Biochemist: The site on this CAP domain-containing protein from Corynebacterium mixes leucines and aromatic rings with histidines and charged groups. How does a nanobody cover the greasy parts while satisfying the polar groups beside them?

The target sequence is: MQSIINHINKYRKAHGLRPVRANAALNGLAQDRANQLVRADKLSHRPQHWNHYPANIPAGGENILQAWSDYSDALLVKLWYESPGHRKIMLDPRVKCIGVGVAINSEGKLYAVQNYGR

The starting nanobody is: EVQLQASGGGFVQPGGSLRLSCAASGYTFSDGHIGWFRQAPGKEREFVSAIRTSGPSITYYADSVKGRFTISRDNSKNTVYLQMNSLRAEDTATYYCAPDPVRLADDGREYYQYWGQGTQVTVSS

Backbone model:
């Protein structure tokens, strides 16, 4: 969890951006979504994810992936960074905080979720 | 473009063994995973096993095959193998191998999985 945030902040620093900080409510949201994705075995964004955000965080974004669990946190973040749509969310200068959730099914398939807040 | 060709299927009695091969054309195993999948008539294709193709040989198995099937690779031959032991009637299926990459939502790309020709495994007394 914090390892993923550290790697994200590495990219943000390289682009002259302030680091995002872990947020407990967003970590809970991201982990709940990762658990749902594992149960569904399907990669999809949380429906209307903005409606689940804490009231004091009025805007944000979501990035997700599906991978085998042997991938390092650094590689997972790199793959998000190399995807233009996912990079745009990672490098939004308006975000201040982040939640990260990771879940792994019995077969070793990993789902990872980032939820950003402004 | 890498093509993956599954082979080595056949007829076998319950309790028997078979070894399937998945050969890559184009000579380059890139960093990633190769998976084995199977499909019986009237059923959806299901995951069987996967292996990381570079670095340590990290492997994954469906719960239904753990302890009976072993996936391995020989990178000098650009080939992945599936050793199937203690075969049962429910293992009867066409077996396919394919890349199993990291997937990212909303990348806008249509995912097309070319399955190619599978190899038939029939387990019957």
């Amino acid at each position: 969890m914090q390892s993923i945030i550290n790697h994200i902040n590495k990219y943000r620093k390289a682009h002259g951006l302030r680091p995002v900080r872990a947020n407990a409510a967003l970590n809970g949201l991201a982990q709940d979504r990762a658990n749902q994705l594992v149960r569904a075995d399907k990669l999809s964004h949380r429906p209307q994810h903005w409606n689940h955000y804490p009231a004091n965080i009025p805007a944000g974004g979501e990035n997700i992936l599906q991978a085998w669990s042997d991938y390092s946190d650094a590689l997972l973040v790199k793959l998000w960074y190399e995807s233009p749509g996912h990079r745009k969310i990672m490098l939004d200068p308006r975000v201040k905080c982040i939640g990260v959730g990771v879940a792994i099914n019995s077969e070793g398939k990993l789902y990872a979720v980032q939820n950003y807040g402004r | 473009e890498v093509q993956l060709q599954a082979s080595g299927g056949g007829f076998v009695q319950p309790g028997g063994s078979l070894r399937l091969s998945c050969a890559a054309s184009g000579y380059t195993f890139s960093d990633g995973h190769i998976g084995w999948f199977r499909q019986a008539p009237g059923k959806e294709r299901e995951f069987v096993s996967a292996i990381r193709t570079s670095g340590p040989s990290i492997t994954y198995y469906a719960d239904s095959v753990k302890g009976r099937f072993t996936i391995s690779r020989d990178n000098s031959k650009n080939t992945v193998y599936l050793q199937m032991n203690s075969l049962r009637a429910e293992d009867t299926a066409t077996y396919y191998c394919a890349p199993d990459p990291v997937r990212l939502a909303d990348d806008g790309r249509e995912y097309y999985q070319y399955w190619g020709q599978g190899t038939q495994v029939t387990v019957s007394s």

Structural biologist: All structures and binding effects here are computed estimates that await experimental confirmation. Initially, the binder's CDR1, CDR2 and framework gather around target Trp68, Asp70 and Tyr71, while CDR3 runs along the target strand carrying Leu65 and Gln66. This design is the current lead until a trial improves on it.

Biochemist: What consequence do proline 101 to tyrosine and arginine 103 to glycine, both in CDR3, have for binding?

Structural biologist: Predicted binding is about unchanged, so neither is kept. Binder Pro101 grazes target Gln66, while binder Arg103 hydrogen-bonds to it backbone to backbone and lies near target Lys109. Glycine might trade charge repulsion for unwanted flexibility, but the variant cannot be placed reliably.

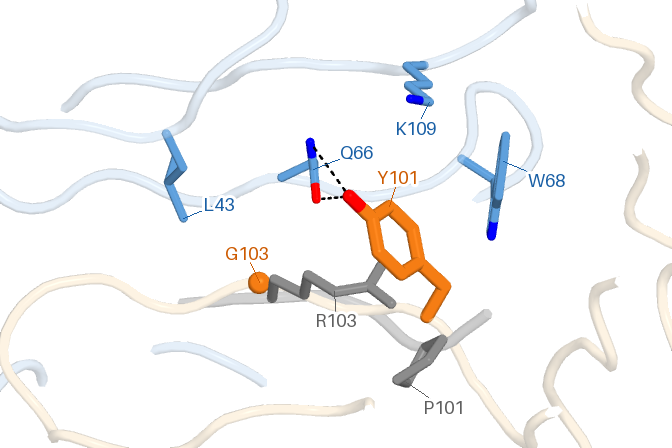
Arginine 103 to glycine and proline 101 to tyrosine, with old side chains gray, new ones orange, and target residues including Gln66 and Lys109 blue. Dashes in these pictures mark polar contacts in a single prediction; the text counts only contacts that most of the models share.

Biochemist: In what direction, if any, do glycine 32 to tyrosine, alanine 50 to leucine and arginine 103 to histidine move binding?

Structural biologist: Downward, in the prediction. Binder Gly32 in CDR1 brushes target Tyr71, and Ala50 in CDR2 rests against target Trp68. Larger residues may crowd those rings, though the new geometry is uncertain and the histidine could also contribute.

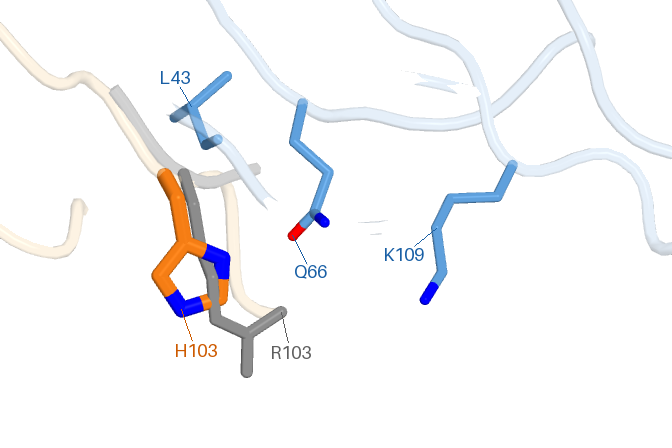
Arginine 103 to histidine, with target Leu43, Gln66 and Lys109.

Biochemist: Do isoleucine 58 to arginine, aspartate 100 to leucine and arginine 103 to leucine make the binder stick better?

Structural biologist: No, modelled binding worsens. Binder Ile58 in CDR2 touches target Asp70, and binder Asp100 hydrogen-bonds to target Trp68 and pairs with target Lys109. A leucine side chain can make neither polar interaction, and no dependable pose shows whether anything compensates.

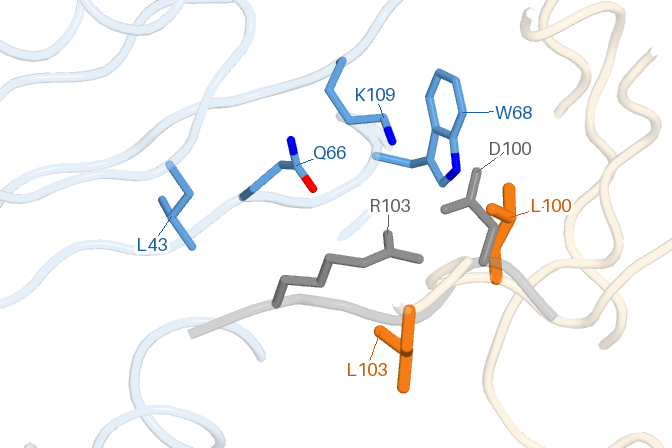
Arginine 103 to leucine and aspartate 100 to leucine, overlaid on the earlier pose, with target Gln66, Trp68 and Lys109.

Biochemist: Do histidine 33 to tryptophan and arginine 52 to tyrosine strengthen or weaken the complex?

Structural biologist: They are predicted to weaken it. His33 in CDR1 hydrogen-bonds to target Asp70 and Tyr71, and Arg52 in CDR2 forms a salt bridge with that aspartate. The new contacts are unclear, but bulky neutral rings probably suit the carboxylate less well.

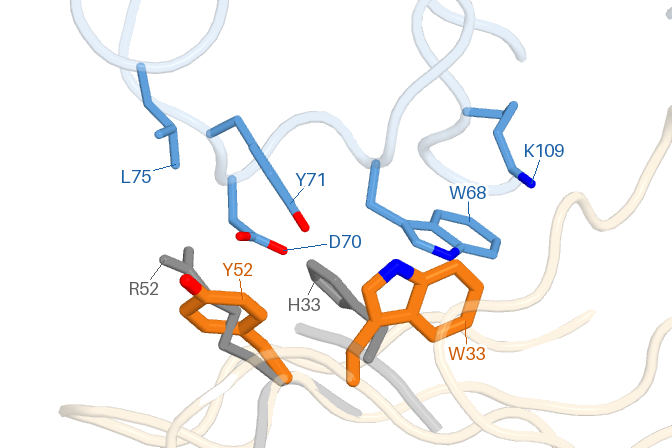
Histidine 33 to tryptophan and arginine 52 to tyrosine, overlaid on the earlier pose, with target Trp68, Asp70 and Tyr71.

Biochemist: Assess whether aspartate 100 to asparagine and aspartate 106 to glutamine damage binding.

Structural biologist: They don't; predicted binding improves, and this becomes the current lead. The pose shifts. Binder residue 100 leaves target Trp68 and Lys109 for Leu75 and Leu79, while binder residue 106 exchanges a hydrogen bond to target His45 for contact with Gly85. Binder His33 and Ala50 lose their packing against target Trp68, and binder Lys66 gains a salt bridge to target Glu107. A neutral amide is plausibly easier to bury beside leucines than a carboxylate, although the mutations are not tested separately.

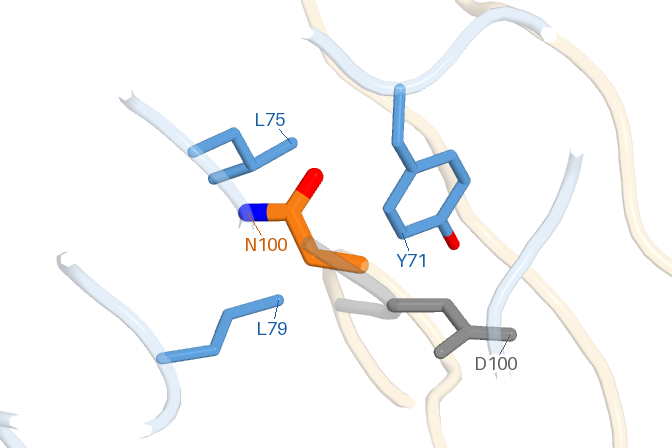
Aspartate 100 to asparagine, with the old binder overlaid on the new pose and target Tyr71, Leu75 and Leu79.

Biochemist: What happens to binding with valine 102 to glutamine and tyrosine 112 to phenylalanine, both in CDR3?

Structural biologist: It is predicted to become much weaker. Binder Val102 nestles among target Leu65, Ala67 and Leu79, whereas binder Tyr112 only skims Leu79. I suspect a longer, polar glutamine fits that hydrophobic patch poorly, but no trustworthy structure confirms it.

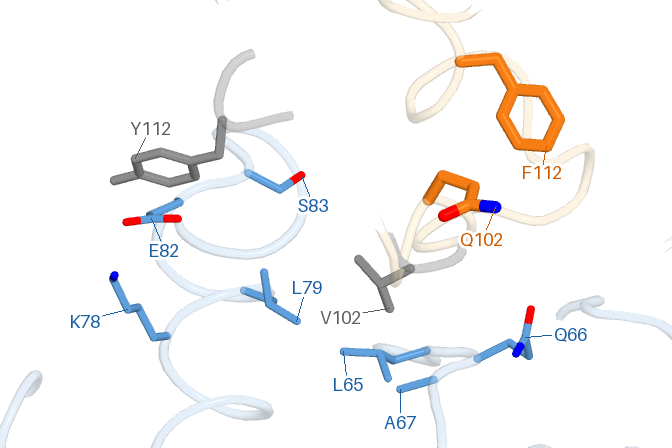
Valine 102 to glutamine and tyrosine 112 to phenylalanine, with target Leu65, Ala67 and Leu79.

Biochemist: Which way, if any, does binding move with asparagine 100 to tyrosine, valine 102 to threonine and alanine 105 to serine?

Structural biologist: Sharply downward, as computed. All three binder positions touch aliphatic side chains, with Ala105 against target Leu43 and Ile64. Each mutation introduces a hydroxyl that may be costly to bury, though the resulting arrangement is unresolved.

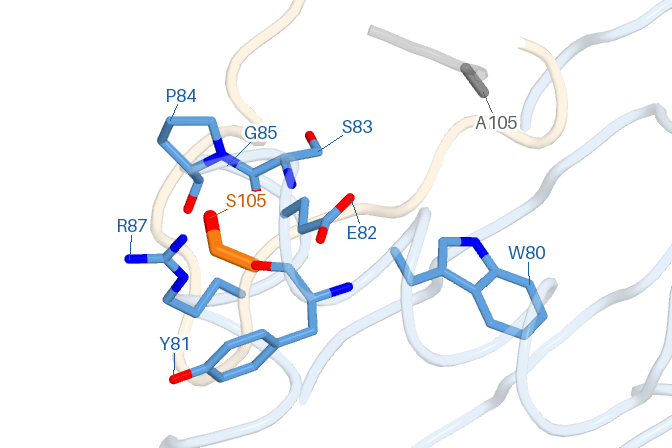
Alanine 105 to serine, overlaid on the earlier pose, with target Trp80, Ser83 and Pro84.

Biochemist: Does the binder hold on better with tyrosine 111 to tryptophan and tyrosine 112 to lysine?

Structural biologist: No, expected binding is far worse. In CDR3, Tyr111 leans on target Pro84 and Tyr112 lightly meets target Leu79. These modest contacts do not explain so large a loss, and the variant has no reliable placement.

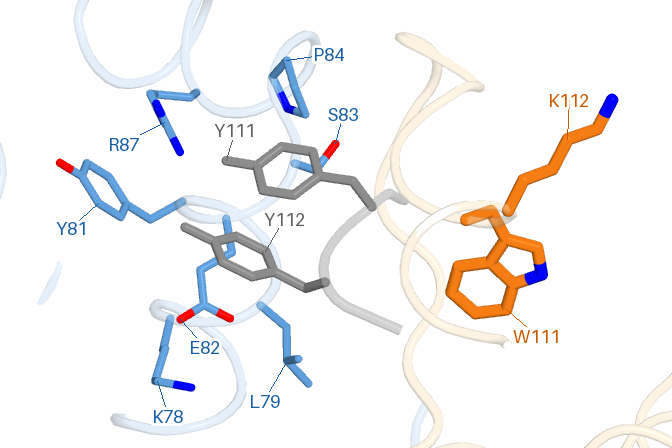
Tyrosine 111 to tryptophan and tyrosine 112 to lysine, overlaid on the earlier pose, with target Leu79 and Pro84.

Biochemist: Is the complex stronger or weaker with leucine 104 to tryptophan and tyrosine 112 to phenylalanine?

Structural biologist: Weaker, by prediction. Binder Leu104 lies against target Leu65 and His86. An indole may be too large there, but its position is uncertain, and removing the hydroxyl from binder Tyr112 could also matter.

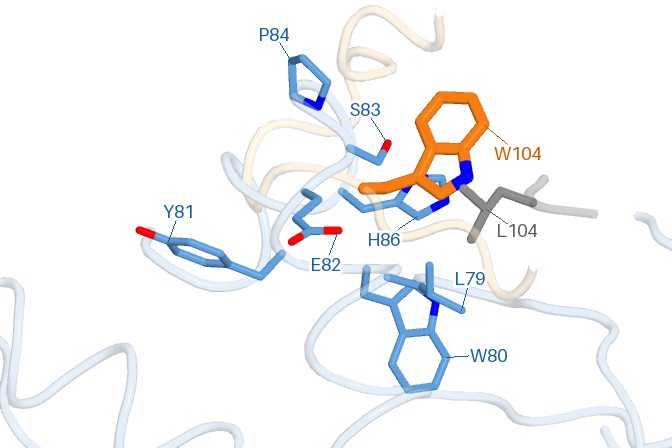
Leucine 104 to tryptophan, overlaid on the earlier pose, with target Leu79, Trp80 and His86.

Biochemist: Do leucine 104 to phenylalanine and glutamate 110 to histidine harm binding?

Structural biologist: They don't; modelled binding stays about level, and the current lead stands. Binder Phe104 retains target Leu65 and His86 and also reaches Leu79, Trp80 and Ser83. Binder residue 110 makes no persistent contact in either form. The ring appears to fit, but broader contact brings this pair no clear gain.

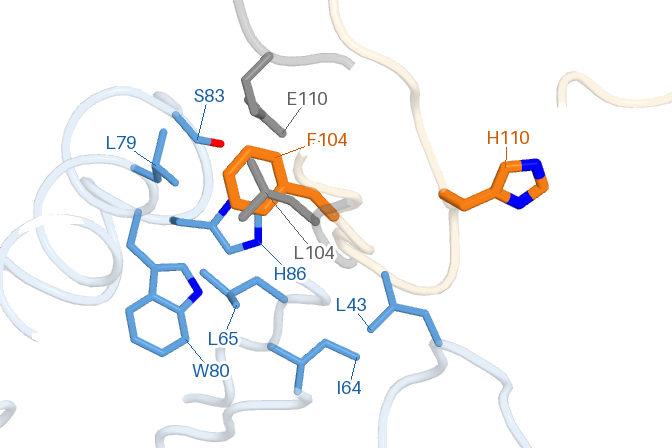
Leucine 104 to phenylalanine and glutamate 110 to histidine, with target Leu65, Leu79, Trp80 and His86.

Biochemist: What follows from histidine 33 to tyrosine, proline 101 to valine and glutamate 110 to glycine?

Structural biologist: Much weaker predicted binding. Binder His33 hydrogen-bonds to target Asp70, and the backbone of binder Pro101 to target Tyr71. Tyrosine could disturb the first bond, while losing proline and adding glycine could loosen CDR3. Without a credible pose, both ideas remain conjecture.

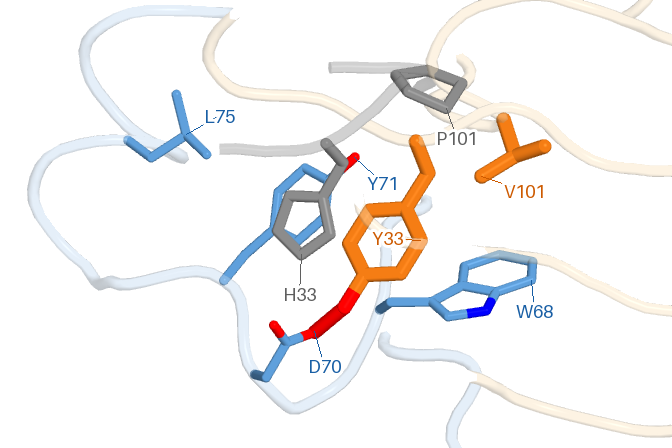
Histidine 33 to tyrosine and proline 101 to valine, with target Asp70 and Tyr71.

Biochemist: Where do asparagine 100 to aspartate and arginine 103 to leucine take binding?

Structural biologist: Far downward, the prediction says. Charge returns to binder position 100, which sits beside target Leu75 and Leu79 and may lack water to stabilize it. Binder Arg103 touches target Leu43 and pairs with the backbone of target Gln66. Leucine could preserve that pairing, but its contacts cannot be established.

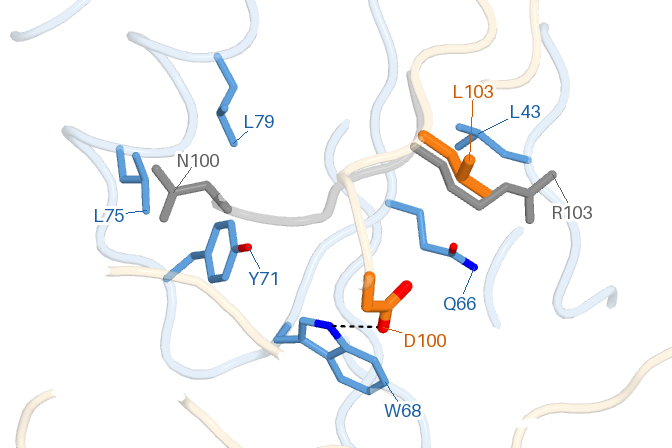
Arginine 103 to leucine and asparagine 100 to aspartate, with target Leu43, Gln66, Leu75 and Leu79.

Biochemist: Do phenylalanine 29 to leucine, proline 101 to phenylalanine and glutamine 106 to aspartate improve the grip?

Structural biologist: No, computed binding is much worse. Phe29 in CDR1 has no lasting target contact, binder Pro101 bonds through its backbone to target Tyr71, and binder Gln106 touches target Gly85. The loops may change shape, but the pose is too uncertain to assign blame.

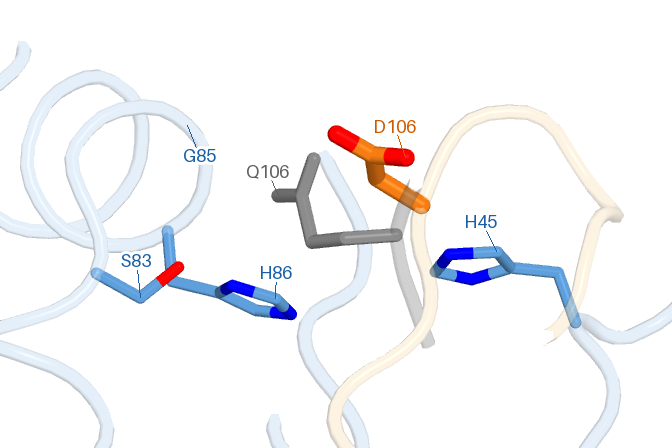
Glutamine 106 to aspartate, with target His45, Gly85 and His86.

Biochemist: Do proline 101 to aspartate, arginine 103 to asparagine and alanine 105 to proline tighten or loosen the complex?

Structural biologist: They are expected to loosen it greatly. All three binder residues make backbone hydrogen bonds, Ala105 to target His45 and His86. Proline lacks an amide hydrogen and restricts the chain, so relocating it might disrupt that network. The variant's own geometry is unsettled.

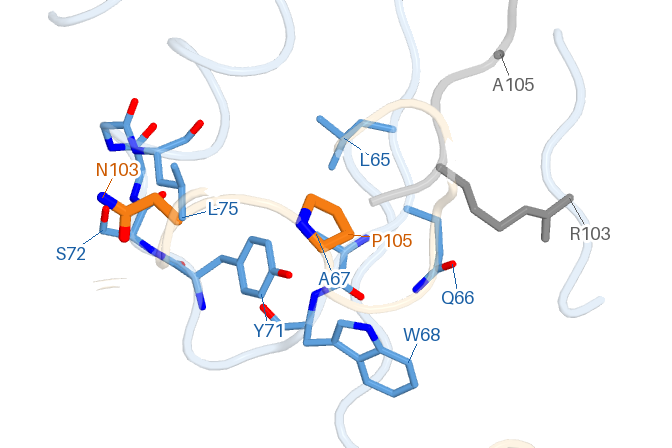
Alanine 105 to proline and arginine 103 to asparagine, overlaid on the earlier pose, with target Gln66, Trp68 and Tyr71.

Biochemist: Assess whether leucine 104 to phenylalanine, alanine 105 to tyrosine and glutamine 113 to proline damage binding.

Structural biologist: They don't; predicted binding improves, and all three enter the current lead. Binder Phe104 adds target Leu79 and Ser83 to the leucine's contacts. Binder Tyr105 gives up alanine's backbone hydrogen bonds but spreads across target Leu43, Ser44, His45 and Ile64. Binder residue 113 has no regular target partner before or after. Wider aromatic packing plausibly helps, though Phe104 brings no clear gain in its earlier pairing, and no single mutation can be credited.

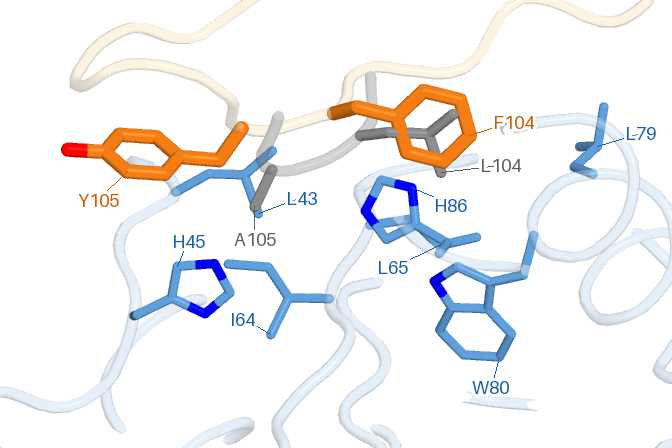
Leucine 104 to phenylalanine and alanine 105 to tyrosine, with target Leu43, His45, Leu65 and Leu79.

Biochemist: What effect do proline 101 to tryptophan, phenylalanine 104 to leucine and glutamate 110 to methionine have?

Structural biologist: Modelled binding becomes far weaker. In the current lead, binder Glu110 hydrogen-bonds to the backbone of target Leu43, which methionine would struggle to imitate. Losing the binder's Phe104 ring and Pro101 constraint may add to the cost, but no firm pose emerges.

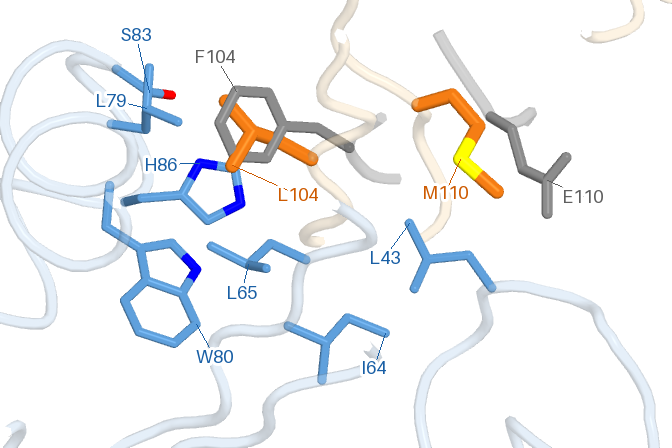
Phenylalanine 104 to leucine and glutamate 110 to methionine, with target Leu43, Leu65 and Leu79.

Biochemist: In what direction, if any, do isoleucine 58 to valine and tyrosine 111 to proline shift binding?

Structural biologist: Steeply downward, in the prediction. Binder Ile58 sits against target Asp70, while binder Tyr111 now only brushes target Ser83 and His86. Those contacts hardly account for the drop; proline might distort CDR3, though the variant cannot be positioned with confidence.

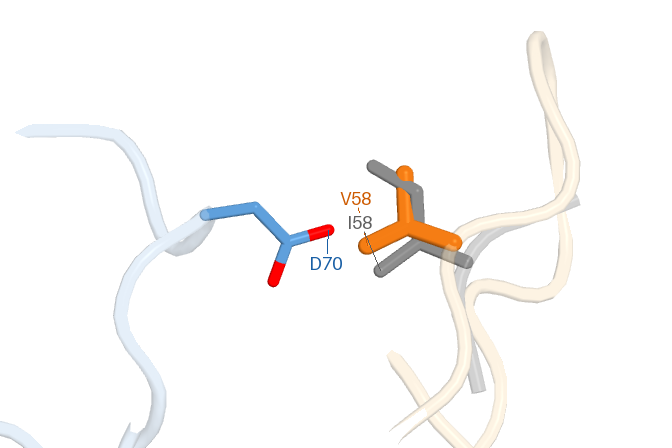
Isoleucine 58 to valine, with target Asp70.

Biochemist: Do serine 57 to aspartate, glutamine 106 to aspartate and aspartate 107 to asparagine make the binder stick better?

Structural biologist: Yes, predicted binding improves, and all three are kept. Position 57 in CDR2 and positions 106 and 107 in CDR3 have no consistent target contact before or after. The mutations redistribute negative charge, but the contacts do not explain the gain.

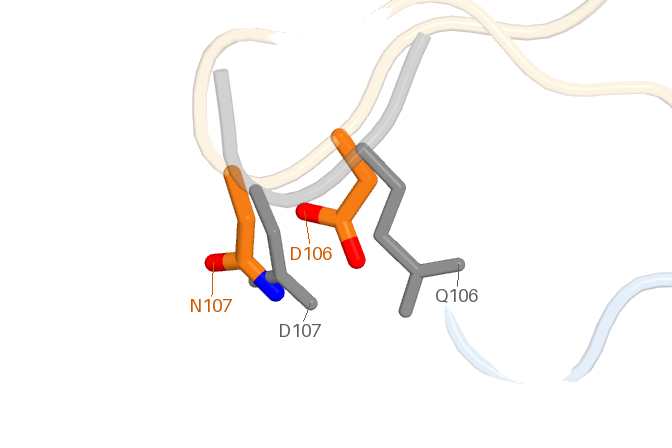
Glutamine 106 to aspartate and aspartate 107 to asparagine, with no target residue near enough to draw.

Biochemist: Which design is best overall?

Structural biologist: That one, with far better predicted binding than the start and a moderately confident interface. It carries Asp57, Asn100, Phe104, Tyr105, Asn107 and Pro113, with position 106 back at its original aspartate.

Its sequence is: EVQLQASGGGFVQPGGSLRLSCAASGYTFSDGHIGWFRQAPGKEREFVSAIRTSGPDITYYADSVKGRFTISRDNSKNTVYLQMNSLRAEDTATYYCAPNPVRFYDNGREYYPYWGQGTQVTVSS

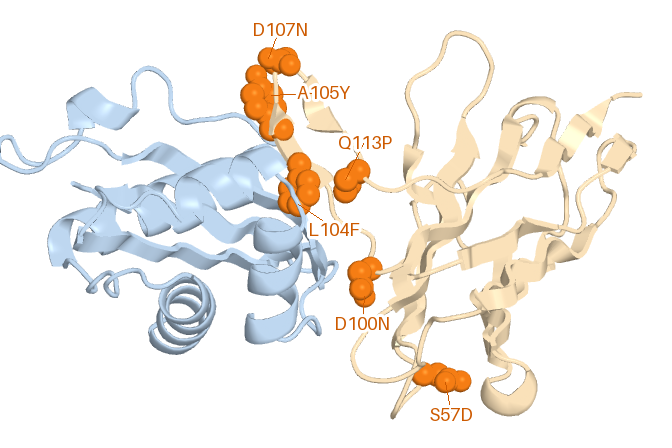
The whole final complex, with the target pale blue, the binder pale orange and side chains that differ from the start as orange spheres.

Biochemist: What does this target want from a binder?

Structural biologist: The predictions favor a CDR3 that covers the hydrophobic surface: neutral Asn100 against target Leu75 and Leu79, nonpolar Val102 and Phe104 against target Leu65 and Leu79, and aromatic Tyr105 over target Leu43 and Ile64. Binder Pro101, Arg103 and Glu110 add hydrogen bonds to target Tyr71, Gln66 and Leu43, respectively. Around target Asp70, they favor the binder's hydrogen-bond donors His33, Arg52 and Tyr60, with framework Phe47 and Tyr60 covering target Trp68.

Because the mutations come in groups, the cautions are inferences. In this pose, the predictions argue against charge or a large ring at binder position 100, polar residues at 102, bigger rings at 33, tryptophan at 104, and replacing Pro101 or putting proline at 105 or 111.